The target is the addiction module toxin RelE from the FCB group.

Target sequence: MLKLKTKWFNKWTKKNSVEDETLLAAIDNINNNLGVADLGGGLYKVRTAKTGQGKRGSYRTIVVFKKYEIAVFIYGFSKNEKDNLSNDETKYFKKLAKDLLAIDNEEYQRMIKLEEFINIKV

Starting minibinder sequence: MEDYFIEQIKEVRKLFKELKKTNSKKRKKKLVRAILDILEFLYEILIVRLRRKKKEAGNNGEKKEEYERIAERLKERYDKVVEYLEKLLEE

Predicted complex (target, then binder):
């Protein structure tokens, strides 16, 4: 299973001190249907918390997910900055999810090589 | 065609106009970082779409090459703008 960050999202995690271990836990939560909102088309909004932070200071991440195949983190925000995605953002991210789920493994390997996507360290 | 994409492009144009007007080094760096943030997100969306279109071309080698050339041109233009903006941050 591919577990990826976009380059934009990777920068966001560094700004917000969100470690790869936290992202792996978020993927597990999607697999277990815990703390996730299914936005449709393989797009999920996931509660993403830093270890030891509790619910306050929690982040939300937007993840494109297909079980057994791929998880790609594309966007993130804190509840202090934003209550939720706008309708326009949601529509746009669903189009991006459709594109991401249509790309084959060969193209993903190319994107990783070009550092357009970054592996989540296991 | 996509309202979100158009609004982000308008925001980038606005930020470039503000960048040209300001003399403040601190303000310039803030504007440059905001522009880079938006451009990177838009670039990623466009490149993913082009790779999907390449996949959809199937066995049409001519279409696949066309999409690859478009992606290369997009990357070249993006890289040049990023390089310019990043030089402004080195001040």

All structures and outcomes below are computed predictions, and none has been tested experimentally.

## Design 1

Asp37Val and Glu44Arg alter the binder's second helix. Asp37 hydrogen-bonds to target Trp8, and Glu44 to target Thr6 and the backbone of Lys7 and Trp8. The result is a large predicted loss against the starting design, which remains the current lead. No reliable complex emerges, possibly because arginine cannot accept hydrogen bonds as the carboxylate does.

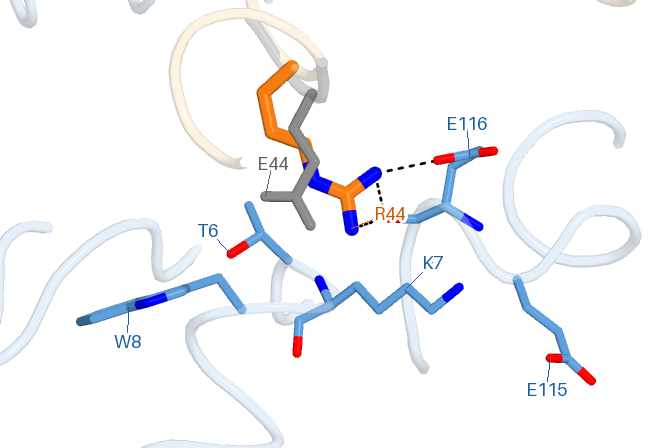
Glu44Arg near target Thr6, Lys7 and Trp8, with the old side chain gray, the new one orange and target residues blue. Here and below, any dashes link polar atoms that lie close in one sampled model; the text follows the consensus of the predictions, so the two can differ.

## Design 2

Asp37Ala shortens a partner of target Trp8, while Arg51Leu replaces a second-helix residue salt-bridged to target Glu107 and Glu116. A large predicted loss follows. Ala37 only grazes Trp8, and Leu51 retains contact with target Met111 but forms no salt bridges. Either change could be responsible.

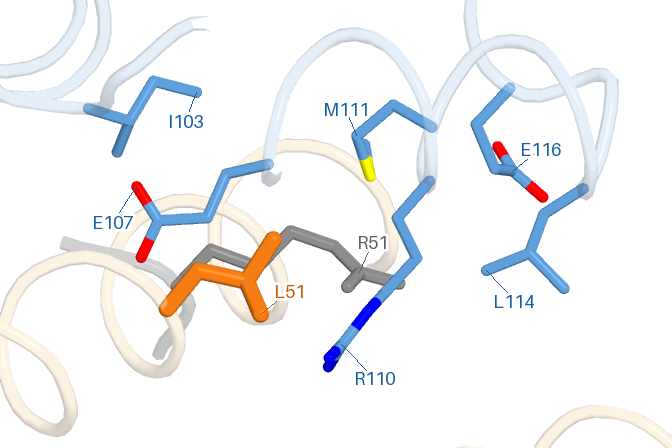
Arg51Leu beside target Glu107, Met111 and Glu116.

## Design 3

Glu2Arg, in the first helix, joins Glu40Pro and Arg52Gln in the second. The original residues pair with target Lys95, Lys11 and Asp99, respectively. The predicted loss is large, and the binder's placement becomes uncertain. Each substitution removes a complementary charge, and proline probably also disrupts the helix.

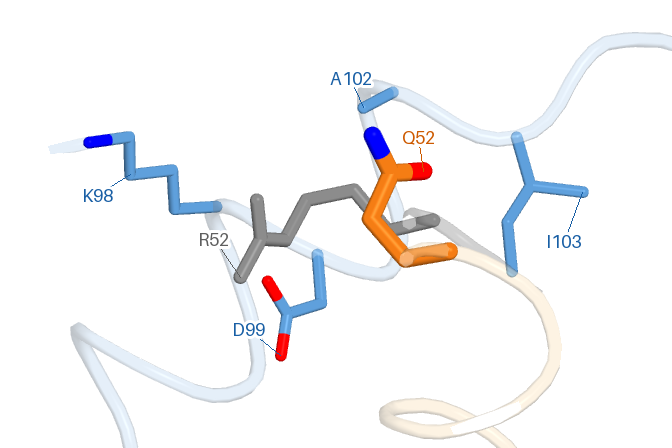
Arg52Gln near target Asp99 and Ala102.

## Design 4

Asp37Glu, Glu44Arg and Arg52Gln change the acids bonded to target Trp8 and a partner of target Asp99. Together they bring a large predicted loss. Without a dependable structure the cause is unclear, although Arg44 is a suspect shared with Design 1.

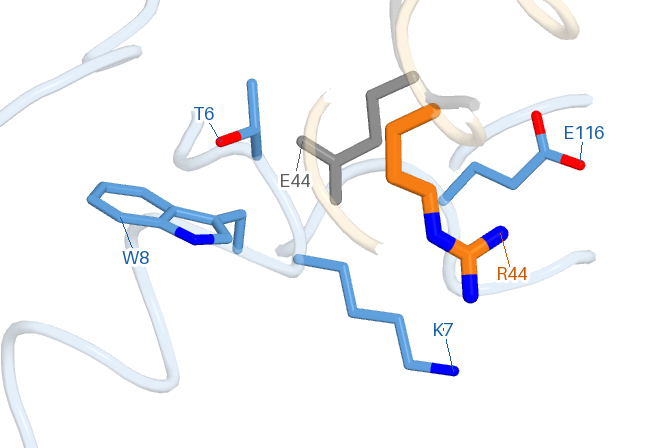
Glu44Arg among target Thr6, Lys7, Trp8 and Glu116.

## Design 5

Phe41Leu, Ile45Leu and Lys54Glu all lie in the second helix. Phe41 rests against target Trp8, Tyr75 and Phe93, Ile45 meets target Tyr92 and Leu96, and Lys54 sits near target Arg110. The prediction is essentially unchanged, so the current lead stands. The leucines preserve most of the packing, though not with Phe93. Glu54 pairs with Arg110 but approaches target Glu107, plausibly exchanging one repulsion for another.

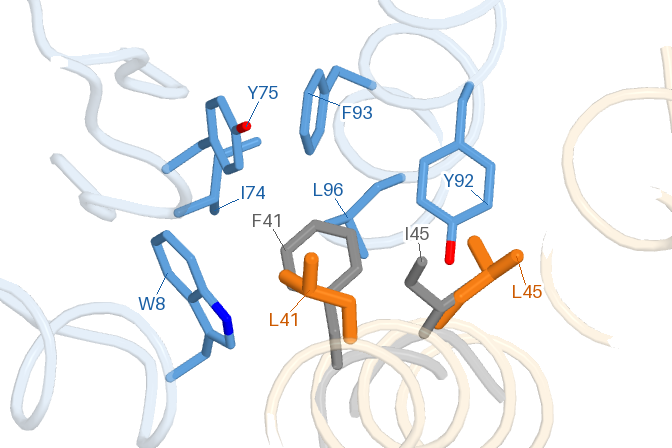
Phe41Leu and Ile45Leu with target Trp8, Tyr75, Tyr92, Phe93 and Leu96.

## Design 6

Glu44Lys replaces the acid bonded to target Thr6, Lys7 and Trp8, Arg49Gln changes a partner of target Asp99, and Lys55Arg alters a residue brushing target Ala102 and Asp104. This design shows a large predicted loss and no well-defined binding mode. Lys44, like arginine, may be ill-suited beside the target's positive Lys7.

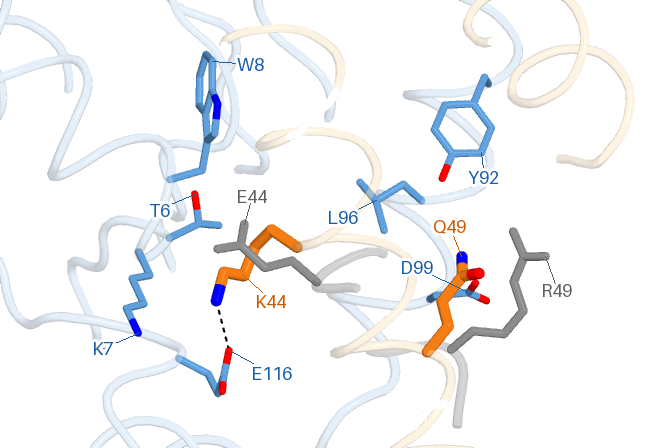
Glu44Lys and Arg49Gln near target Thr6, Lys7, Trp8 and Asp99.

## Design 7

Glu40Tyr and Arg51Met replace residues paired with target Lys11 and with target Glu107 and Glu116, respectively. Glu68Trp changes a third-helix residue in faint contact with target Arg110. The outcome is a large predicted loss. The binder cannot be placed reliably, perhaps because uncharged side chains cannot sustain those salt bridges.

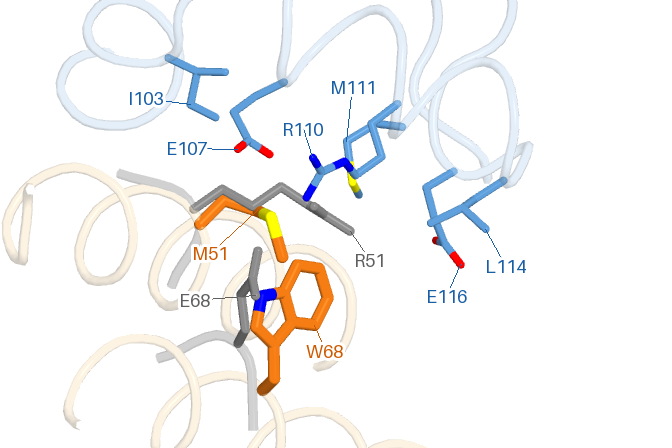
Arg51Met and Glu68Trp beside target Glu107, Arg110 and Glu116.

## Design 8

Asp37Ala and Arg51Ile replace partners of target Trp8, Glu107 and Glu116, while Lys55Glu reverses a charge near target Asp104. A large loss is predicted, with no trustworthy interface. The first two substitutions resemble Design 2, and Glu55 may add repulsion from Asp104.

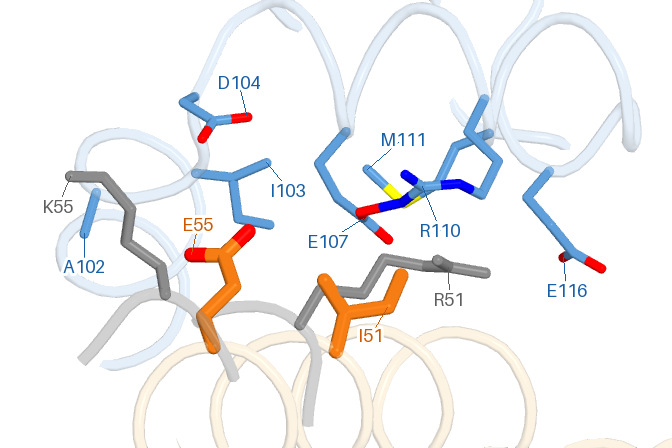
Arg51Ile and Lys55Glu near target Asp104, Glu107 and Glu116.

## Design 9

Asp37Arg and Glu44Leu replace the acids that hydrogen-bond around target Trp8. Neither a gain nor a loss is predicted, and the current lead stays. Arg37 keeps the packing and backbone hydrogen bond with Trp8, while Leu44 nestles against target Thr6 and Phe117. Hydrophobic contact may offset the missing polar bonds, suggesting that neither acid is indispensable.

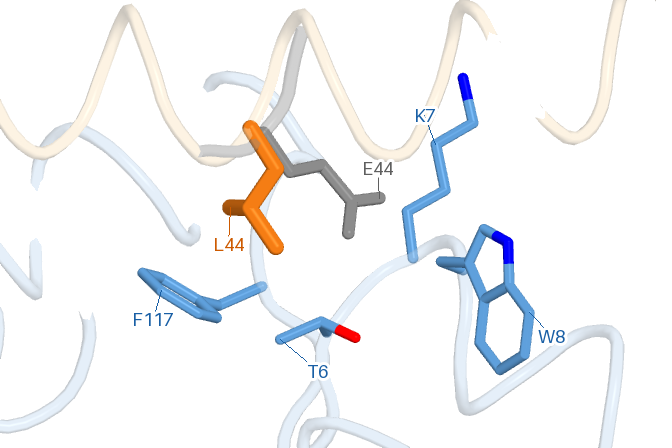
Glu44Leu with target Thr6, Lys7, Trp8 and Phe117.

## Design 10

Glu40Arg reverses a charge lying against target Lys7, Trp8 and Lys11, and Arg52Lys alters a partner of target Asp99. The pair produces a large predicted loss. The complex is poorly defined, but repulsion between Arg40 and the target lysines is a plausible cause.

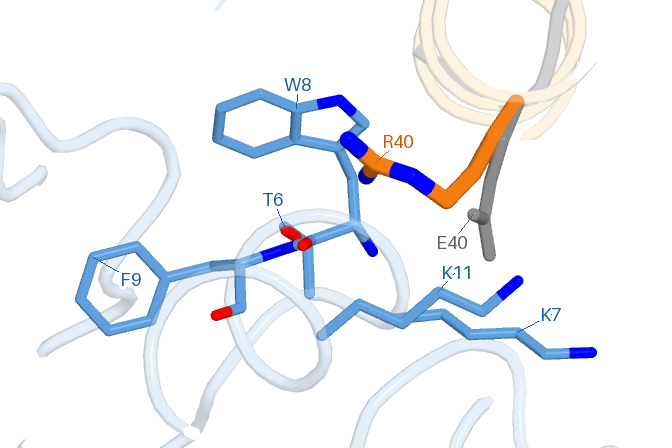
Glu40Arg, overlaid on the current lead's pose, near target Lys7, Trp8 and Lys11.

## Design 11

Phe5Tyr and Phe41Tyr add hydroxyls to binder rings, the first touching target Tyr92 and the second target Trp8, Tyr75 and Phe93. Lys54Gln removes a positive charge near target Arg110. The predicted loss is large, leaving no credible arrangement to inspect. A hydroxyl at position 41 may be costly to bury among aromatic rings.

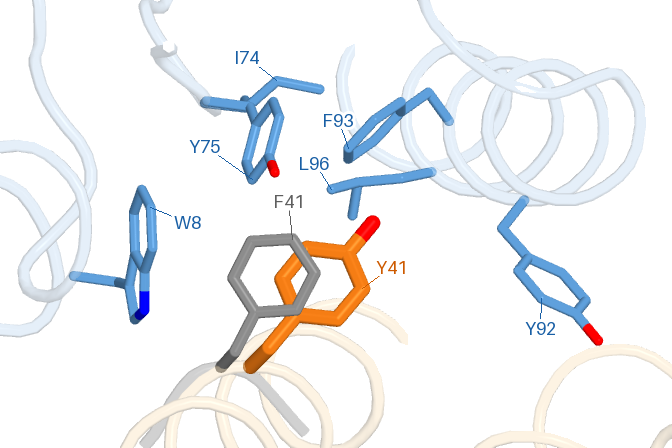
Phe41Tyr among target Trp8, Tyr75, Tyr92 and Phe93.

## Design 12

Phe41Tyr changes the ring in the target's aromatic cluster, Glu44Asp shortens the acid bonded to target Thr6, and Arg52Asp reverses a charge paired with target Asp99. This gives a predicted loss. Tyr41 loses contact with target Tyr75, and Asp52 puts like charges together, both plausible penalties. Asp44 still bonds to Thr6 and the target Trp8 backbone.

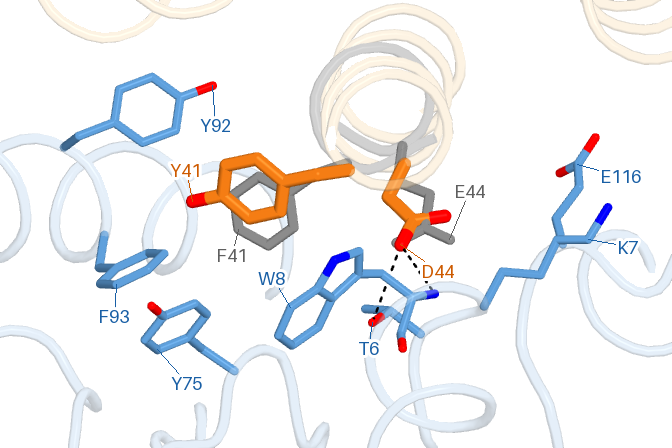
Glu44Asp and Phe41Tyr near target Thr6, Trp8, Tyr75 and Phe93.

## Design 13

Glu40His and Arg52Ser replace residues salt-bridged to target Lys11 and Asp99. The design registers a predicted loss. His40 scarcely reaches Lys11, and Ser52 hydrogen-bonds to Asp99, probably an incomplete substitute for charge pairing.

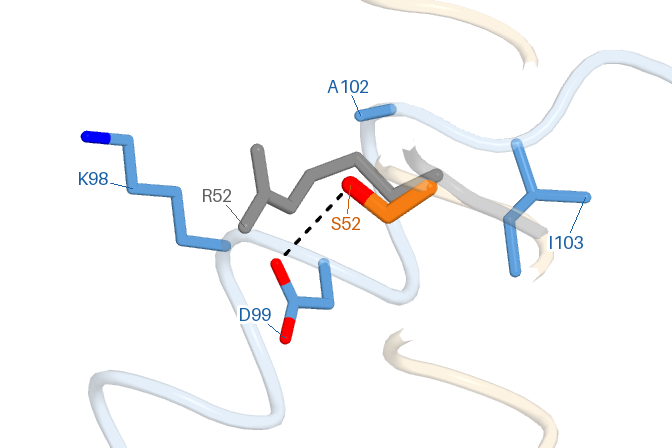
Arg52Ser beside target Asp99 and Ala102.

## Design 14

Glu44Asp shortens the acid bonded to target Thr6, Lys7 and Trp8, and Lys75Arg changes a third-helix residue with no consistent target contact. A large predicted gain makes this the current lead, with both substitutions carried forward. Asp44 holds Thr6 and the Trp8 backbone, while binder Arg75 forms a salt bridge with target Glu116. That bridge may extend the interface, and the shorter acid may sacrifice less flexibility on binding. Neither effect is isolated, and Asp44 did not prevent the loss in Design 12.

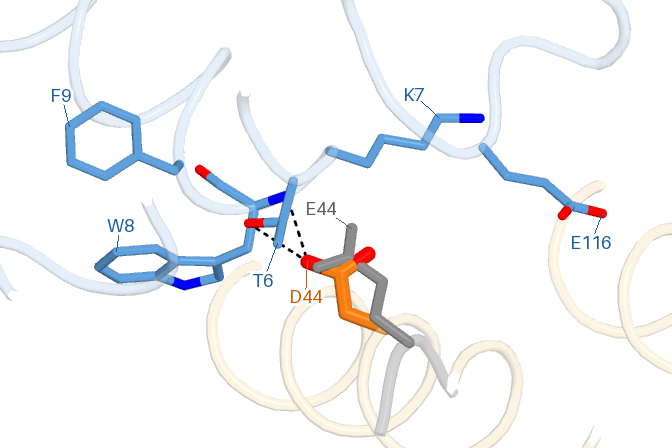
Glu44Asp with target Thr6, Lys7, Trp8 and Glu116.

## Design 15

Asp37Met replaces a hydrogen-bond partner of target Trp8, and Tyr43Arg changes a second-helix residue skimming target Lys7. Relative to the current lead, this is a predicted loss. Met37 retains the packing and backbone bond but not the side-chain hydrogen bond. Since Design 9 tolerates a similar change, repulsion between Arg43 and Lys7 may matter more.

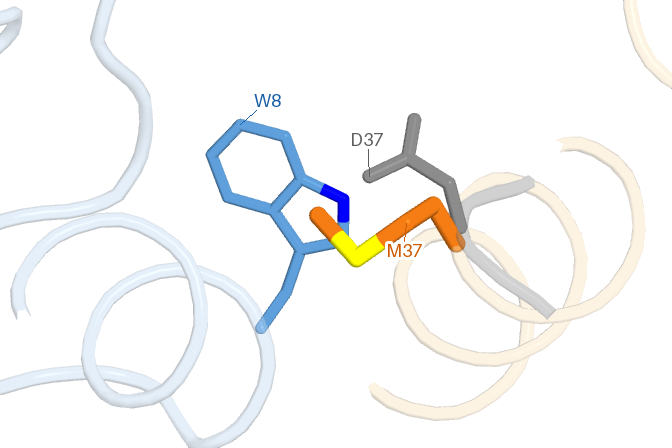
Asp37Met beside target Trp8.

## Design 16

Met1Asp, at the binder's N-terminus, and Lys64Arg, in its third helix, change residues without stable target contacts. Val48Ile enlarges a second-helix side chain touching target Leu96, Asp99, Leu100 and Phe117. The combination yields a predicted gain and becomes the current lead. Asp1 pairs with target Lys91, Ile48 sits against Leu96, Leu100 and Phe117, and Arg64 hardly reaches target Glu107. The new salt bridge, fuller hydrophobic packing or both may account for the gain.

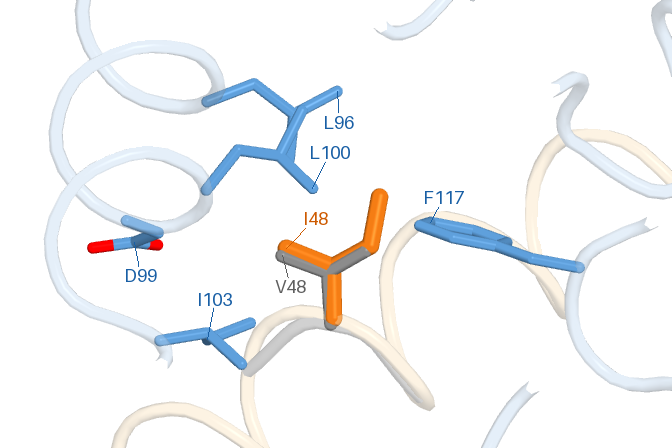
Val48Ile among target Leu96, Leu100 and Phe117.

## Design 17

Asp1Trp, Arg51Trp and Glu68Asp alter salt-bridging residues: Asp1 pairs with target Lys91, Arg51 with target Glu107 and Glu116, and Glu68 with target Arg110. A large predicted loss results. Trp1 lies against target Tyr92, Lys95 and Leu96, Trp51 against target Ile103, Glu107, Arg110 and Met111, and Asp68 falls out of steady contact. Added bulk apparently cannot replace charge pairing here.

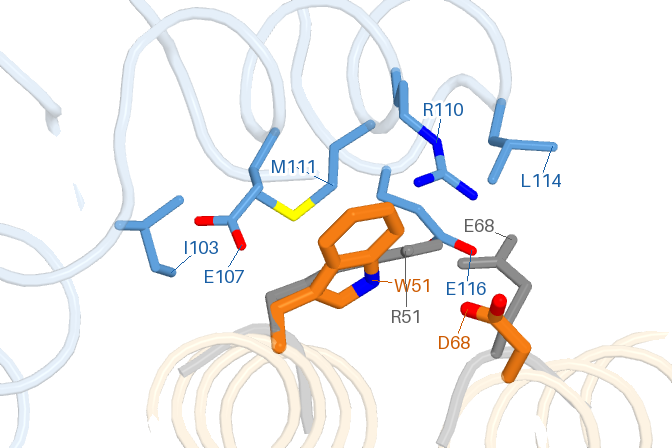
Arg51Trp and Glu68Asp near target Glu107, Arg110, Met111 and Glu116.

## What the predictions favor

Design 16 is the best overall, a large predicted gain over the start with a confidently modelled interface. It carries Met1Asp, Glu44Asp, Val48Ile, Lys64Arg and Lys75Arg.

Final sequence: DEDYFIEQIKEVRKLFKELKKTNSKKRKKKLVRAILDILEFLYDILIIRLRRKKKEAGNNGEKREEYERIAERLRERYDKVVEYLEKLLEE

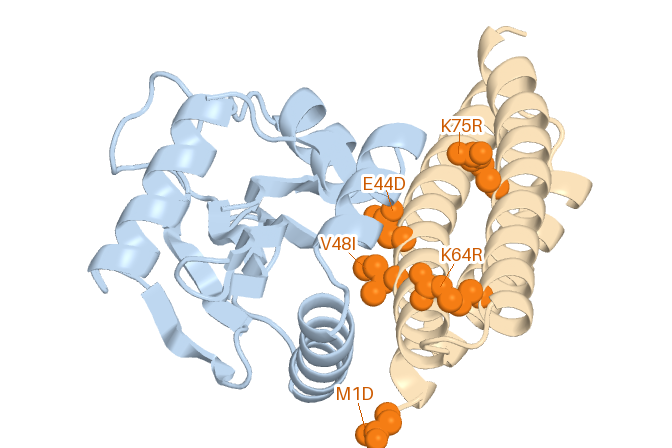
The final complex, with the target pale blue, the binder pale orange and the substituted side chains as orange spheres.

The predictions favor a second helix with a hydrophobic center: Phe41 against target Trp8, Tyr75 and Phe93, Ile45 against target Tyr92, and Ile48 against target Leu96, Leu100 and Phe117. Leucine appears tolerated at 41 and 45. Around target Lys7 and Trp8, the favored binder residues are Asp37, Glu40 and Asp44, although Arg37 with Leu44 is tolerated.

Farther along, binder Arg51 complements target Glu107 and Glu116, and binder Arg52 complements target Asp99. At the edges, acids at binder positions 1, 2 and 68 meet target Lys91, Lys95 and Arg110. Binder Arg75 also reaches the target, though in the final model it bonds to the Leu114 backbone rather than Glu116.

The predictions disfavor a positive charge at binder position 44, tyrosine at 41, and replacement of Glu40, Arg51 or Arg52. Every design with such a change shows a predicted loss, but all carry other substitutions too, so these preferences remain inferences.